# Nanobody binder against an Empedobacter T9SS type A sorting domain-containing protein

A lysine stands out in the patch this nanobody covers: its positive charge sits on a strand among isoleucines and a valine, so a binder here has to satisfy a charge and a greasy surface at once. The target is a T9SS type A sorting domain-containing protein from Empedobacter. Sorting domains of this family mark proteins for export through the type IX secretion system.

Target sequence: MCTFLITLPDSDLGVSEISKVDFEVYPNPTTDIINIKTKGKLSSSTLYNLNGEVVLKSTDSKINVKNLFKGIYVLRTLIDGKESTKKIIKN

Starting binder, a nanobody (VHH): EVQLVESGGGLVQAGGSLRLSCAASGSTFGDYDMGWYRQAPGKQRVVVASIYDGGGTHYSNSVKGRFTISRDNAKNTVYLQMNSLKPEDTAVYYCWLLDAQINIYWGQGTQVTVSS

Folding the sequences together gives this model.
Amino acid sequence: MCTFLITLPDSDLGVSEISKVDFEVYPNPTTDIINIKTKGKLSSSTLYNLNGEVVLKSTDSKINVKNLFKGIYVLRTLIDGKESTKKIIKN
Amino acid sequence: EVQLVESGGGLVQAGGSLRLSCAASGSTFGDYDMGWYRQAPGKQRVVVASIYDGGGTHYSNSVKGRFTISRDNAKNTVYLQMNSLKPEDTAVYYCWLLDAQINIYWGQGTQVTVSS
């Protein structure tokens, strides 16, 4: 069985999960840049590869991913104190 | 819970071909992506190829043009056709599945050994 901790952001916090994604990430797929658009306060973003390794951390709404290998990544954001996740495709 | 069963690994001479299969079973998947990573001796597990729920594909530069990923959605099975194999392709090949809730599942791996 292989379940990464990226699947646990919800229940460990004891928070009721309403978070259908309240933010936009574009372009997705991306080659160079991830833009995070939200009305909330973006406190942090962390990008993971499928091995569960952190490949980028940022507090900016614009994240440079030009040097990442192509593939699927998982973006975890903290916006207004709430964690959310989104699949990112890097071409 | 999702289970992934890989098959098709083995020993092959350089220049030869192999076809890997990975069948997914278990819980409801929703839309899902599947793919392959590989781990050469003493190295980290790295991407080989991906196939998305919409049918798009991606290949690492080291295998592009030689490997082909495909899927049979009726069988929840992904395939990796590996042609023109090189000794540097020697690795344990792991199948993975990423479900709609962003859970990642990994197979137990199948050994591919390419002799020169």

All poses and outcomes on this page are computed, not measured; the effect of each mutation is inferred from how favorably a structure prediction model rates the interface. Residue numbers run sequentially along each chain, so the binder's do not follow an antibody numbering scheme.

## The site and the starting interface

The lysine is K87 of the target. In the starting model, binder D33 (CDR1) forms a salt bridge with it and also rests on target I72. Binder Y52 (CDR2) covers I72 and I89, while H58 (CDR2) sits at the K70 edge. From CDR3, W96 lies over L50 and I72, L98 lies along K87, I102 reaches V74, T85 and K86, and I104 meets L50. Framework residues Y37, R45 and W106 hold the side around L50 and N51. This binder is the first template.

## The I72 and K87 center

The first design carries Y52E, H58N, L98A and Y105H. In the template, Y52 covers target I72 and I89, H58 hydrogen-bonds to the backbone of K70, L98 lies against K87, and Y105 has no lasting contact. Predicted outcome: a large loss of affinity, so the template stays. The model no longer places the binder with confidence, so there are no new contacts to read. One plausible factor is E52, which would put a charge against two isoleucines, but the four mutations are not separated.

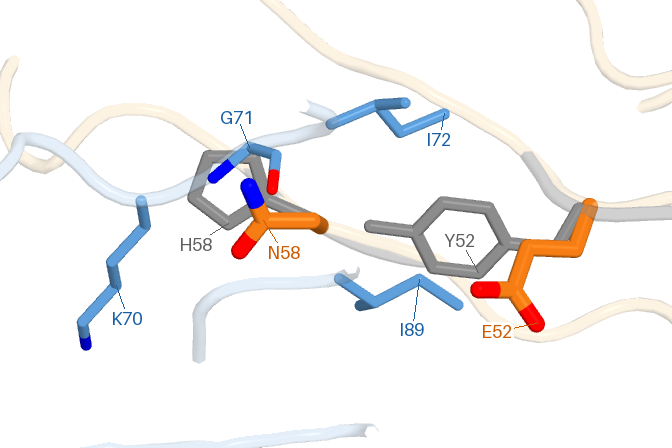
Y52E and H58N laid onto the earlier design's pose, with the old side chains in gray, the new ones in orange and target residues K70, G71, I72 and I89 in blue. These views use one predicted model apiece and draw its polar contacts as dashes; the description keeps to bonds found in a majority of the models.

The next design combines D33F, Y52I, N103H and Y105R. D33 holds the salt bridge to K87 and Y52 covers I72 and I89; N103 and Y105 have no lasting contact with the target. With these four mutations in place, the binder's affinity is predicted to drop sharply, and the template is unchanged. Again no reliable pose comes back. Phenylalanine cannot pair with the charge on K87, which probably contributes, though the other three changes may matter too.

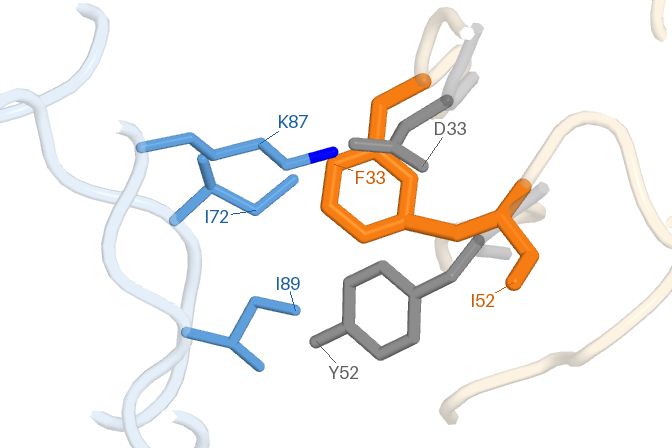
D33F and Y52I, with target residues I72, K87 and I89.

W96Y and L98Y come together in the following design. W96 lies over target L50 and I72, and L98 sits against K87. Per the model, the pair probably impairs recognition of the target severely, and neither mutation is kept. The binding pose is lost. Tyrosine is smaller and more polar than tryptophan, so it may cover the greasy L50 and I72 less well; how much L98Y adds is unknown.

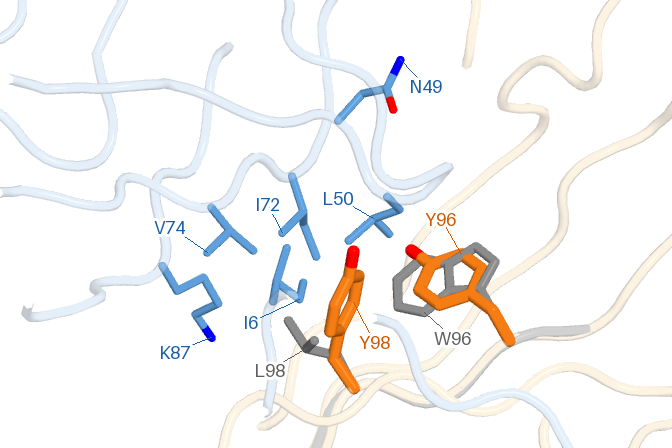
W96Y and L98Y laid onto the earlier design's pose, with target residues I6, N49, L50, I72, V74 and K87.

## The L50 side and the K70 edge

One mutation makes up the next design: I104→L, in CDR3, where the isoleucine rests on target L50. Predicted outcome: essentially no change in affinity, so the template keeps I104. The leucine still rests on L50, although the pose moves somewhat. The two side chains are equally greasy and the same size, which likely explains the tie.

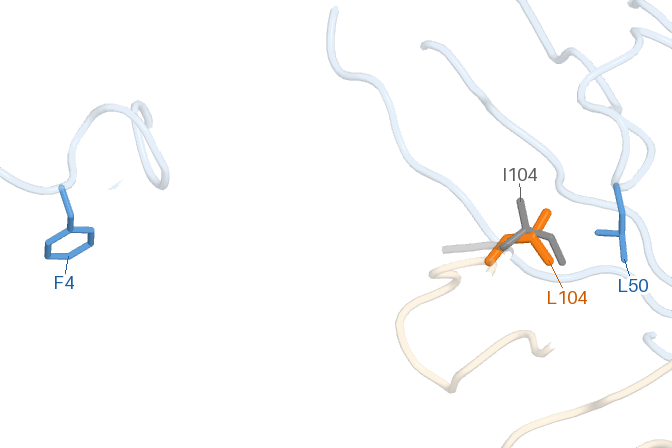
I104L, with target residues F4 and L50.

At the other edge, a design changes H58→Q in CDR2. The histidine lies against target K70 and its side chain hydrogen-bonds to that residue's backbone. Where this mutation is made, the binder's affinity is predicted to climb, and H58Q is carried into a new template. Q58 stays against K70 and now hydrogen-bonds to the backbone of G71 and K90 and to N91. These extra polar contacts are the likely source of the gain, since nothing else in the sequence differs.

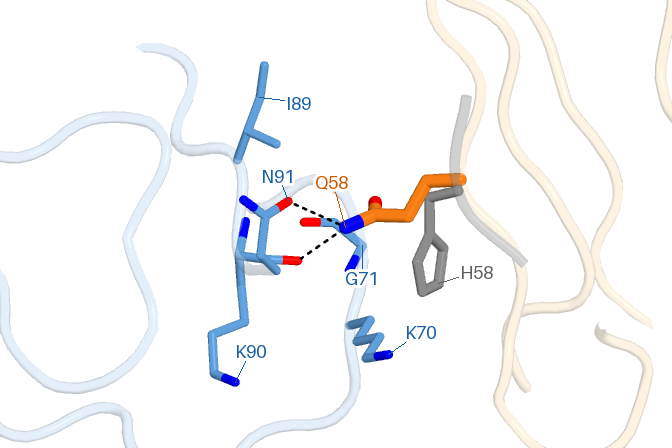
H58Q, with target residues K70, G71, I89, K90 and N91.

## CDR3 against V74, T85 and K86

I102→A is the only mutation in the next design. The isoleucine, in CDR3, reaches target V74, T85 and K86. Per the model, the change probably impairs recognition of the target badly, and I102 remains in the template. The model finds no dependable pose. Alanine offers far less surface to those three residues, a reasonable explanation in this particular sequence but not one the model can confirm.

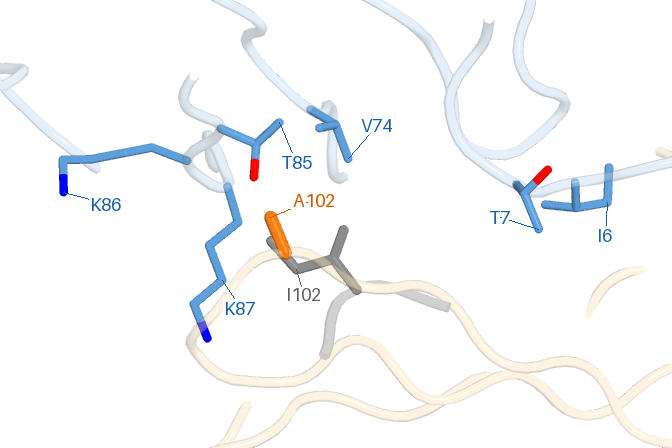
I102A, with target residues I6, T7, V74, T85, K86 and K87.

A four-part design then carries Q58H, W96I, I102W and N103V. Q58 supplies the hydrogen bonds at G71, K90 and N91, W96 covers L50 and I72, I102 reaches V74, T85 and K86, and N103 only grazes F4 and L5. Predicted outcome: a large loss of affinity, with the template unchanged. No trustworthy pose remains. Replacing W96 with isoleucine removes a broad aromatic surface, which may be part of the cause, but any of the four could contribute.

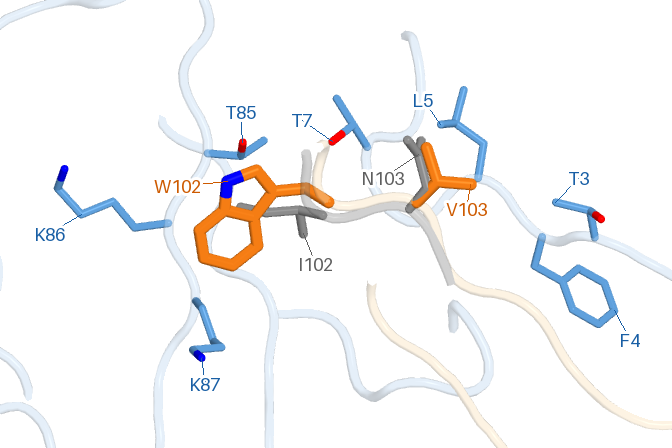
I102W and N103V laid onto the earlier design's pose, with target residues T3, F4, L5, T7, T85, K86 and K87.

N103S and Y105M form the next design. N103 has only a marginal contact with target F4 and L5, and Y105 has none that lasts. With both in place, affinity is predicted to fall sharply, and the template keeps N103 and Y105. The pose can no longer be trusted. So little is touched at either position that the contacts do not explain a loss of this size.

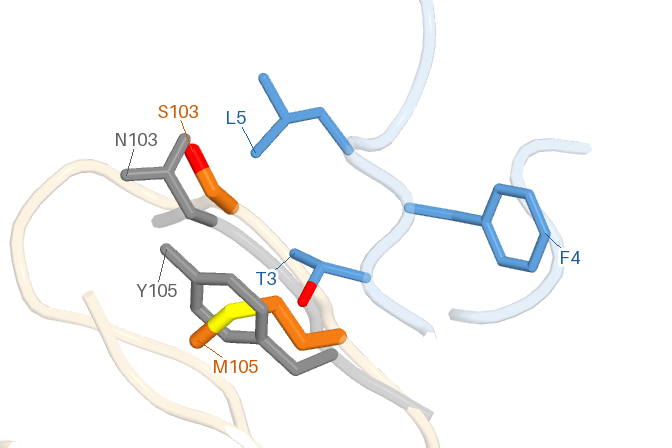
N103S and Y105M, with target residues T3, F4 and L5.

Two conservative mutations, I102L and I104L, share the following design. I102 reaches V74, T85 and K86, while I104 now touches F4, I6 and L50. Per the model, the pair probably leaves recognition of the target intact, and the template does not change. L102 keeps T85 and K86 but gives up V74; L104 keeps I6 and L50 but gives up F4. Leucine preserves size and greasiness at both positions, which may be why these small losses cost little.

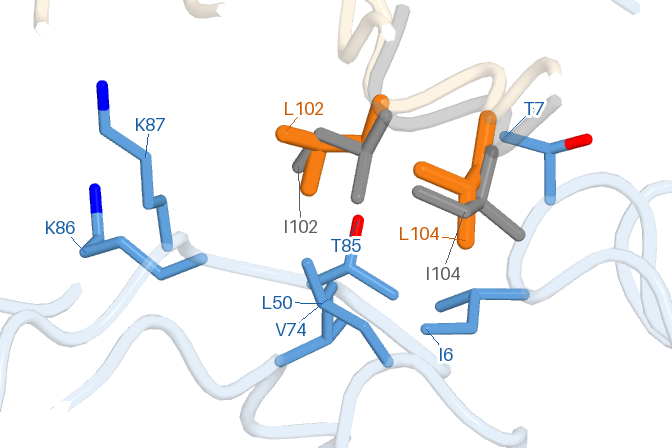
I102L and I104L, with target residues I6, T7, L50, V74, T85, K86 and K87.

The same leucine pair returns in a design that adds F29S and Q58F. F29 (CDR1) has no lasting contact with the target, whereas Q58 hydrogen-bonds around G71, K90 and N91. Predicted outcome: a loss of affinity, plain but not drastic, and the template stays. F58 rests on K70 and G71 without any hydrogen bond. Because the leucine pair alone is close to neutral, the loss probably comes from F29S, Q58F or both; a phenylalanine side chain cannot replace the lost polar contacts.

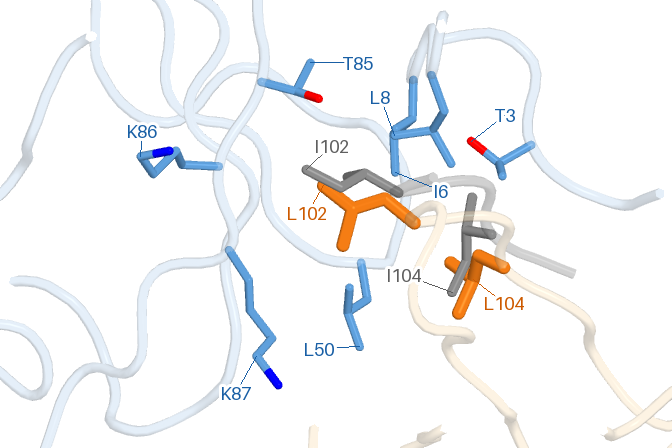
I102L and I104L, with target residues T3, I6, L8, L50, T85, K86 and K87.

## CDR2 beside the K70 to I72 strand

S50D, Q58N, Q101E and I104L make up the next design. S50 (CDR2) has no lasting contact, Q58 holds its hydrogen bonds around G71, K90 and N91, Q101 (CDR3) grazes target T7, and I104 touches F4, I6 and L50. With these four mutations, the binder's affinity is predicted to climb, and all four enter the new template. The pose shifts. D50 comes lightly against G71 and I72, N58 rests on K70 and hydrogen-bonds to its backbone, E101 lets go of T7, and L104 keeps only L50. I104L is near neutral in the earlier model, so the gain more likely lies with the other three. Added negative charge may suit this lysine-rich target, but nothing isolates that effect.

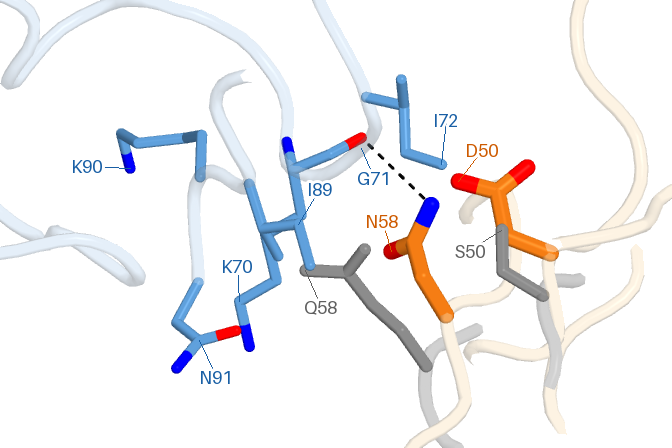
S50D and Q58N, with target residues K70, G71, I72, I89, K90 and N91.

## K87 and the CDR3 flank

Y52V and L98R appear together in the next design. Y52 covers target I72 and I89, and L98 lies against K87. Per the model, the pair probably impairs recognition of the target severely, so the template keeps both original residues. No reliable pose is left. Arginine would bring a second positive charge close to K87, a likely source of repulsion, though Y52V may be just as costly.

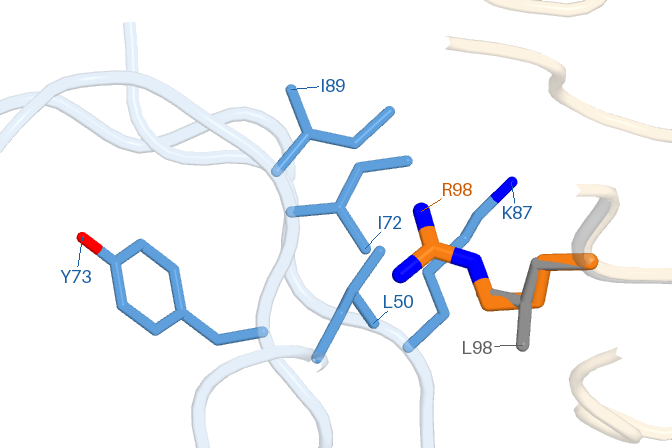
L98R laid onto the earlier design's pose, with target residues L50, I72, Y73, K87 and I89.

N103→R stands alone in the next design. In the current template, N103 has no lasting contact with the target. Predicted outcome: roughly no change in affinity, and the arginine is not carried forward. The pose moves a little, but R103 finds no stable partner either, which fits the near tie.

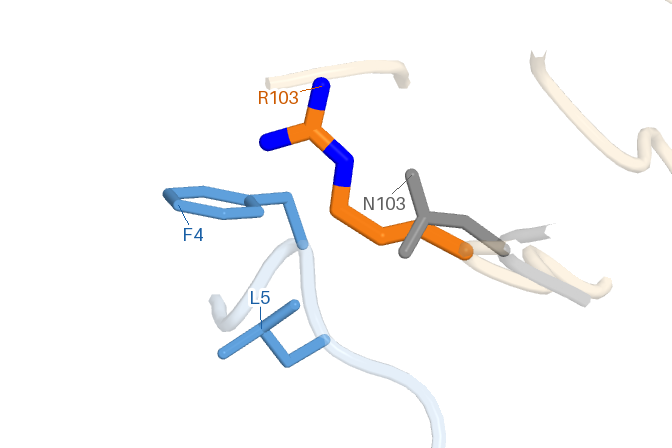
N103R, with target residues F4 and L5.

I102M and L104K are paired next. I102 reaches V74, T85 and K86; L104 rests on L50. Where both are made, the binder's affinity is predicted to slip, and the template is unchanged. M102 trades T85 for K87, while K104 stays on L50 and its side chain hydrogen-bonds to that residue's backbone. The shifted pose also gains hydrogen bonds from D50 to the backbone of I72 and from N58 to N91. These do not make up the difference, perhaps because a charged lysine is a poor match for greasy L50.

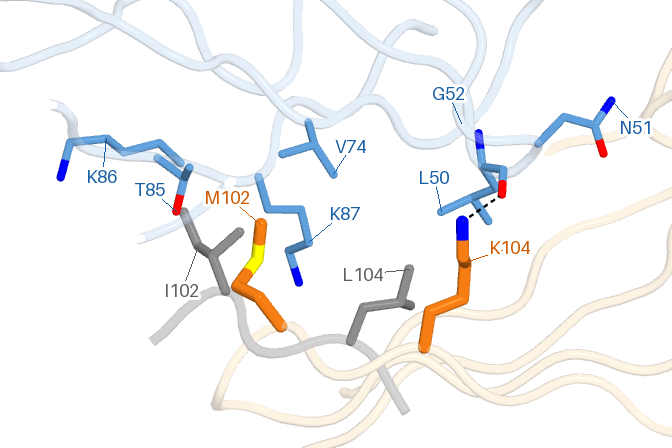
I102M and L104K, with target residues L50, N51, G52, V74, T85, K86 and K87.

Another single mutation follows, Y105→F. Y105 has no lasting target contact in the template. Per the model, the change probably leaves recognition of the target intact, and Y105 stays. F105 does not reach the target either, so a neutral result is unsurprising.

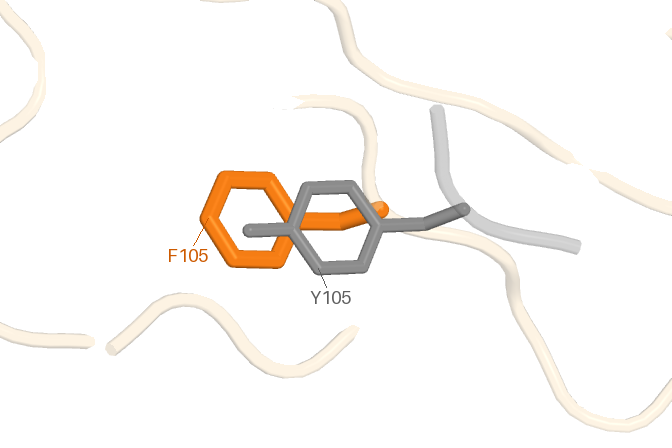
Y105F, with no target residue close enough to be drawn.

Y52H and L98V come next as a pair. Y52 covers I72 and I89, and L98 lies against K87. Predicted outcome: a large loss of affinity, and neither mutation is retained. This time a pose can be read. H52 keeps I89 but loses I72, V98 moves from K87 to L50, and binder Q44 gains a hydrogen bond to E53. The smaller, more polar histidine may cover the isoleucines less well, but the two changes cannot be told apart.

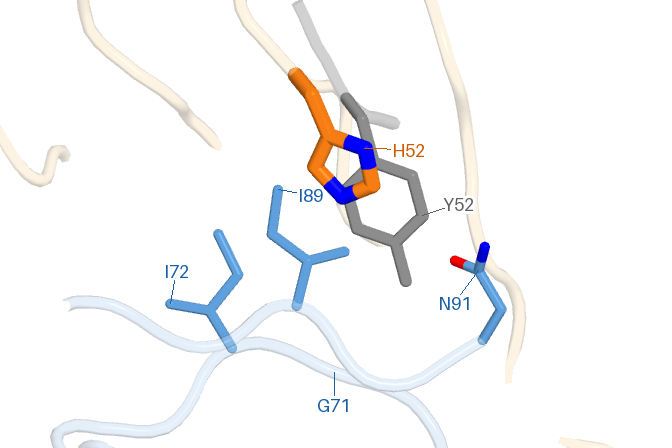
Y52H, with target residues G71, I72, I89 and N91.

D33Q and L98S are combined in the following design. D33 holds the salt bridge to K87 and touches I72; L98 also lies against K87. With both replaced, affinity is predicted to fall sharply, and the template remains as it is. No dependable pose survives. Glutamine is uncharged and cannot keep the salt bridge, a probable factor alongside the loss of leucine's greasy side chain.

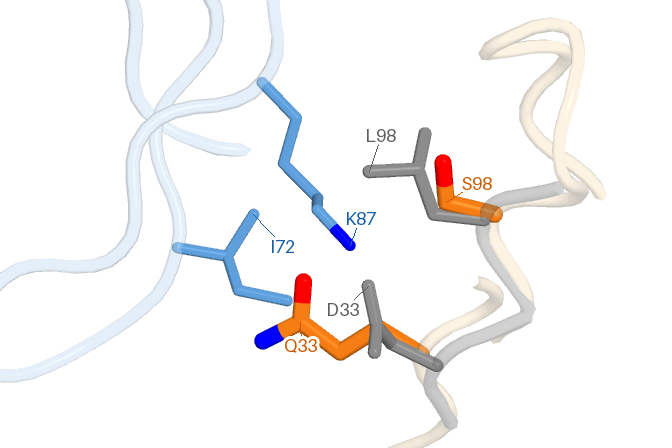
D33Q and L98S laid onto the earlier design's pose, with target residues I72 and K87.

T28I and I102A share the next design. T28 (CDR1) has no lasting contact, and I102 reaches V74, T85 and K86. Per the model, the pair probably enhances recognition of the target, and both mutations enter the template. I28 still touches nothing, and A102 keeps only V74. The pose shifts: L98 now also meets V74 and makes a backbone hydrogen bond to K87, and Q44 hydrogen-bonds to E53. The smaller alanine may leave room for L98. I102A alone fares badly in an earlier template, so its effect seems to depend on the surrounding sequence, on T28I, or on both.

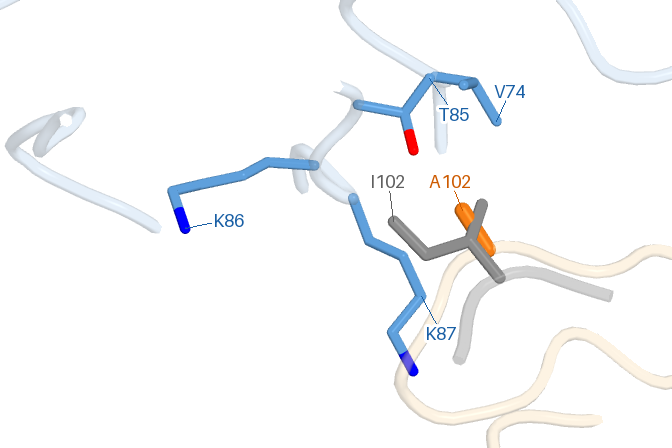
I102A, with target residues V74, T85, K86 and K87.

## The final interface

This last template is the best design overall, with a predicted affinity far above that of the starting binder. It carries T28I, S50D, H58N, Q101E, I102A and I104L.

Final binder: EVQLVESGGGLVQAGGSLRLSCAASGSIFGDYDMGWYRQAPGKQRVVVADIYDGGGTNYSNSVKGRFTISRDNAKNTVYLQMNSLKPEDTAVYYCWLLDAEANLYWGQGTQVTVSS

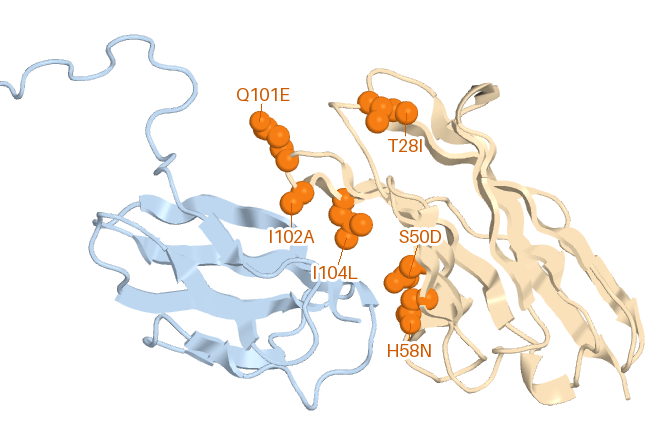
The whole final complex, with the target in pale blue, the binder in pale orange and the side chains that differ from the start as orange spheres.

## What this target wants from a binder

The predictions favor a negative charge facing K87 with greasy and aromatic side chains around it. D33 supplies the charge, and both uncharged replacements come with large losses. Y52 suits I72 and I89; glutamate, isoleucine, valine and histidine all do poorly there. W96 suits L50 and I72 better than tyrosine or isoleucine appears to, and L98 outperforms every substitute seen. None of these four positions is changed alone, so the evidence is consistent but shared with other mutations.

At position 58, by K70, a polar side chain that can hydrogen-bond is favored. Glutamine beats histidine in a direct comparison, asparagine works in the final binder, and phenylalanine appears in a weaker design. At position 104, isoleucine and leucine are nearly interchangeable against L50, while lysine is best avoided, with the caution that it is seen only beside I102M.

Position 102 has no fixed rule: alanine fails in one sequence and belongs to the best design in another, so it needs rechecking whenever its neighbors change. Positions 103 and 105 tolerate N103R and Y105F, yet N103S with Y105M is predicted to be costly for reasons the contacts do not show. Y37, R45 and W106 hold the L50 and N51 side throughout and are never varied, so keeping them is the cautious choice, not a tested one.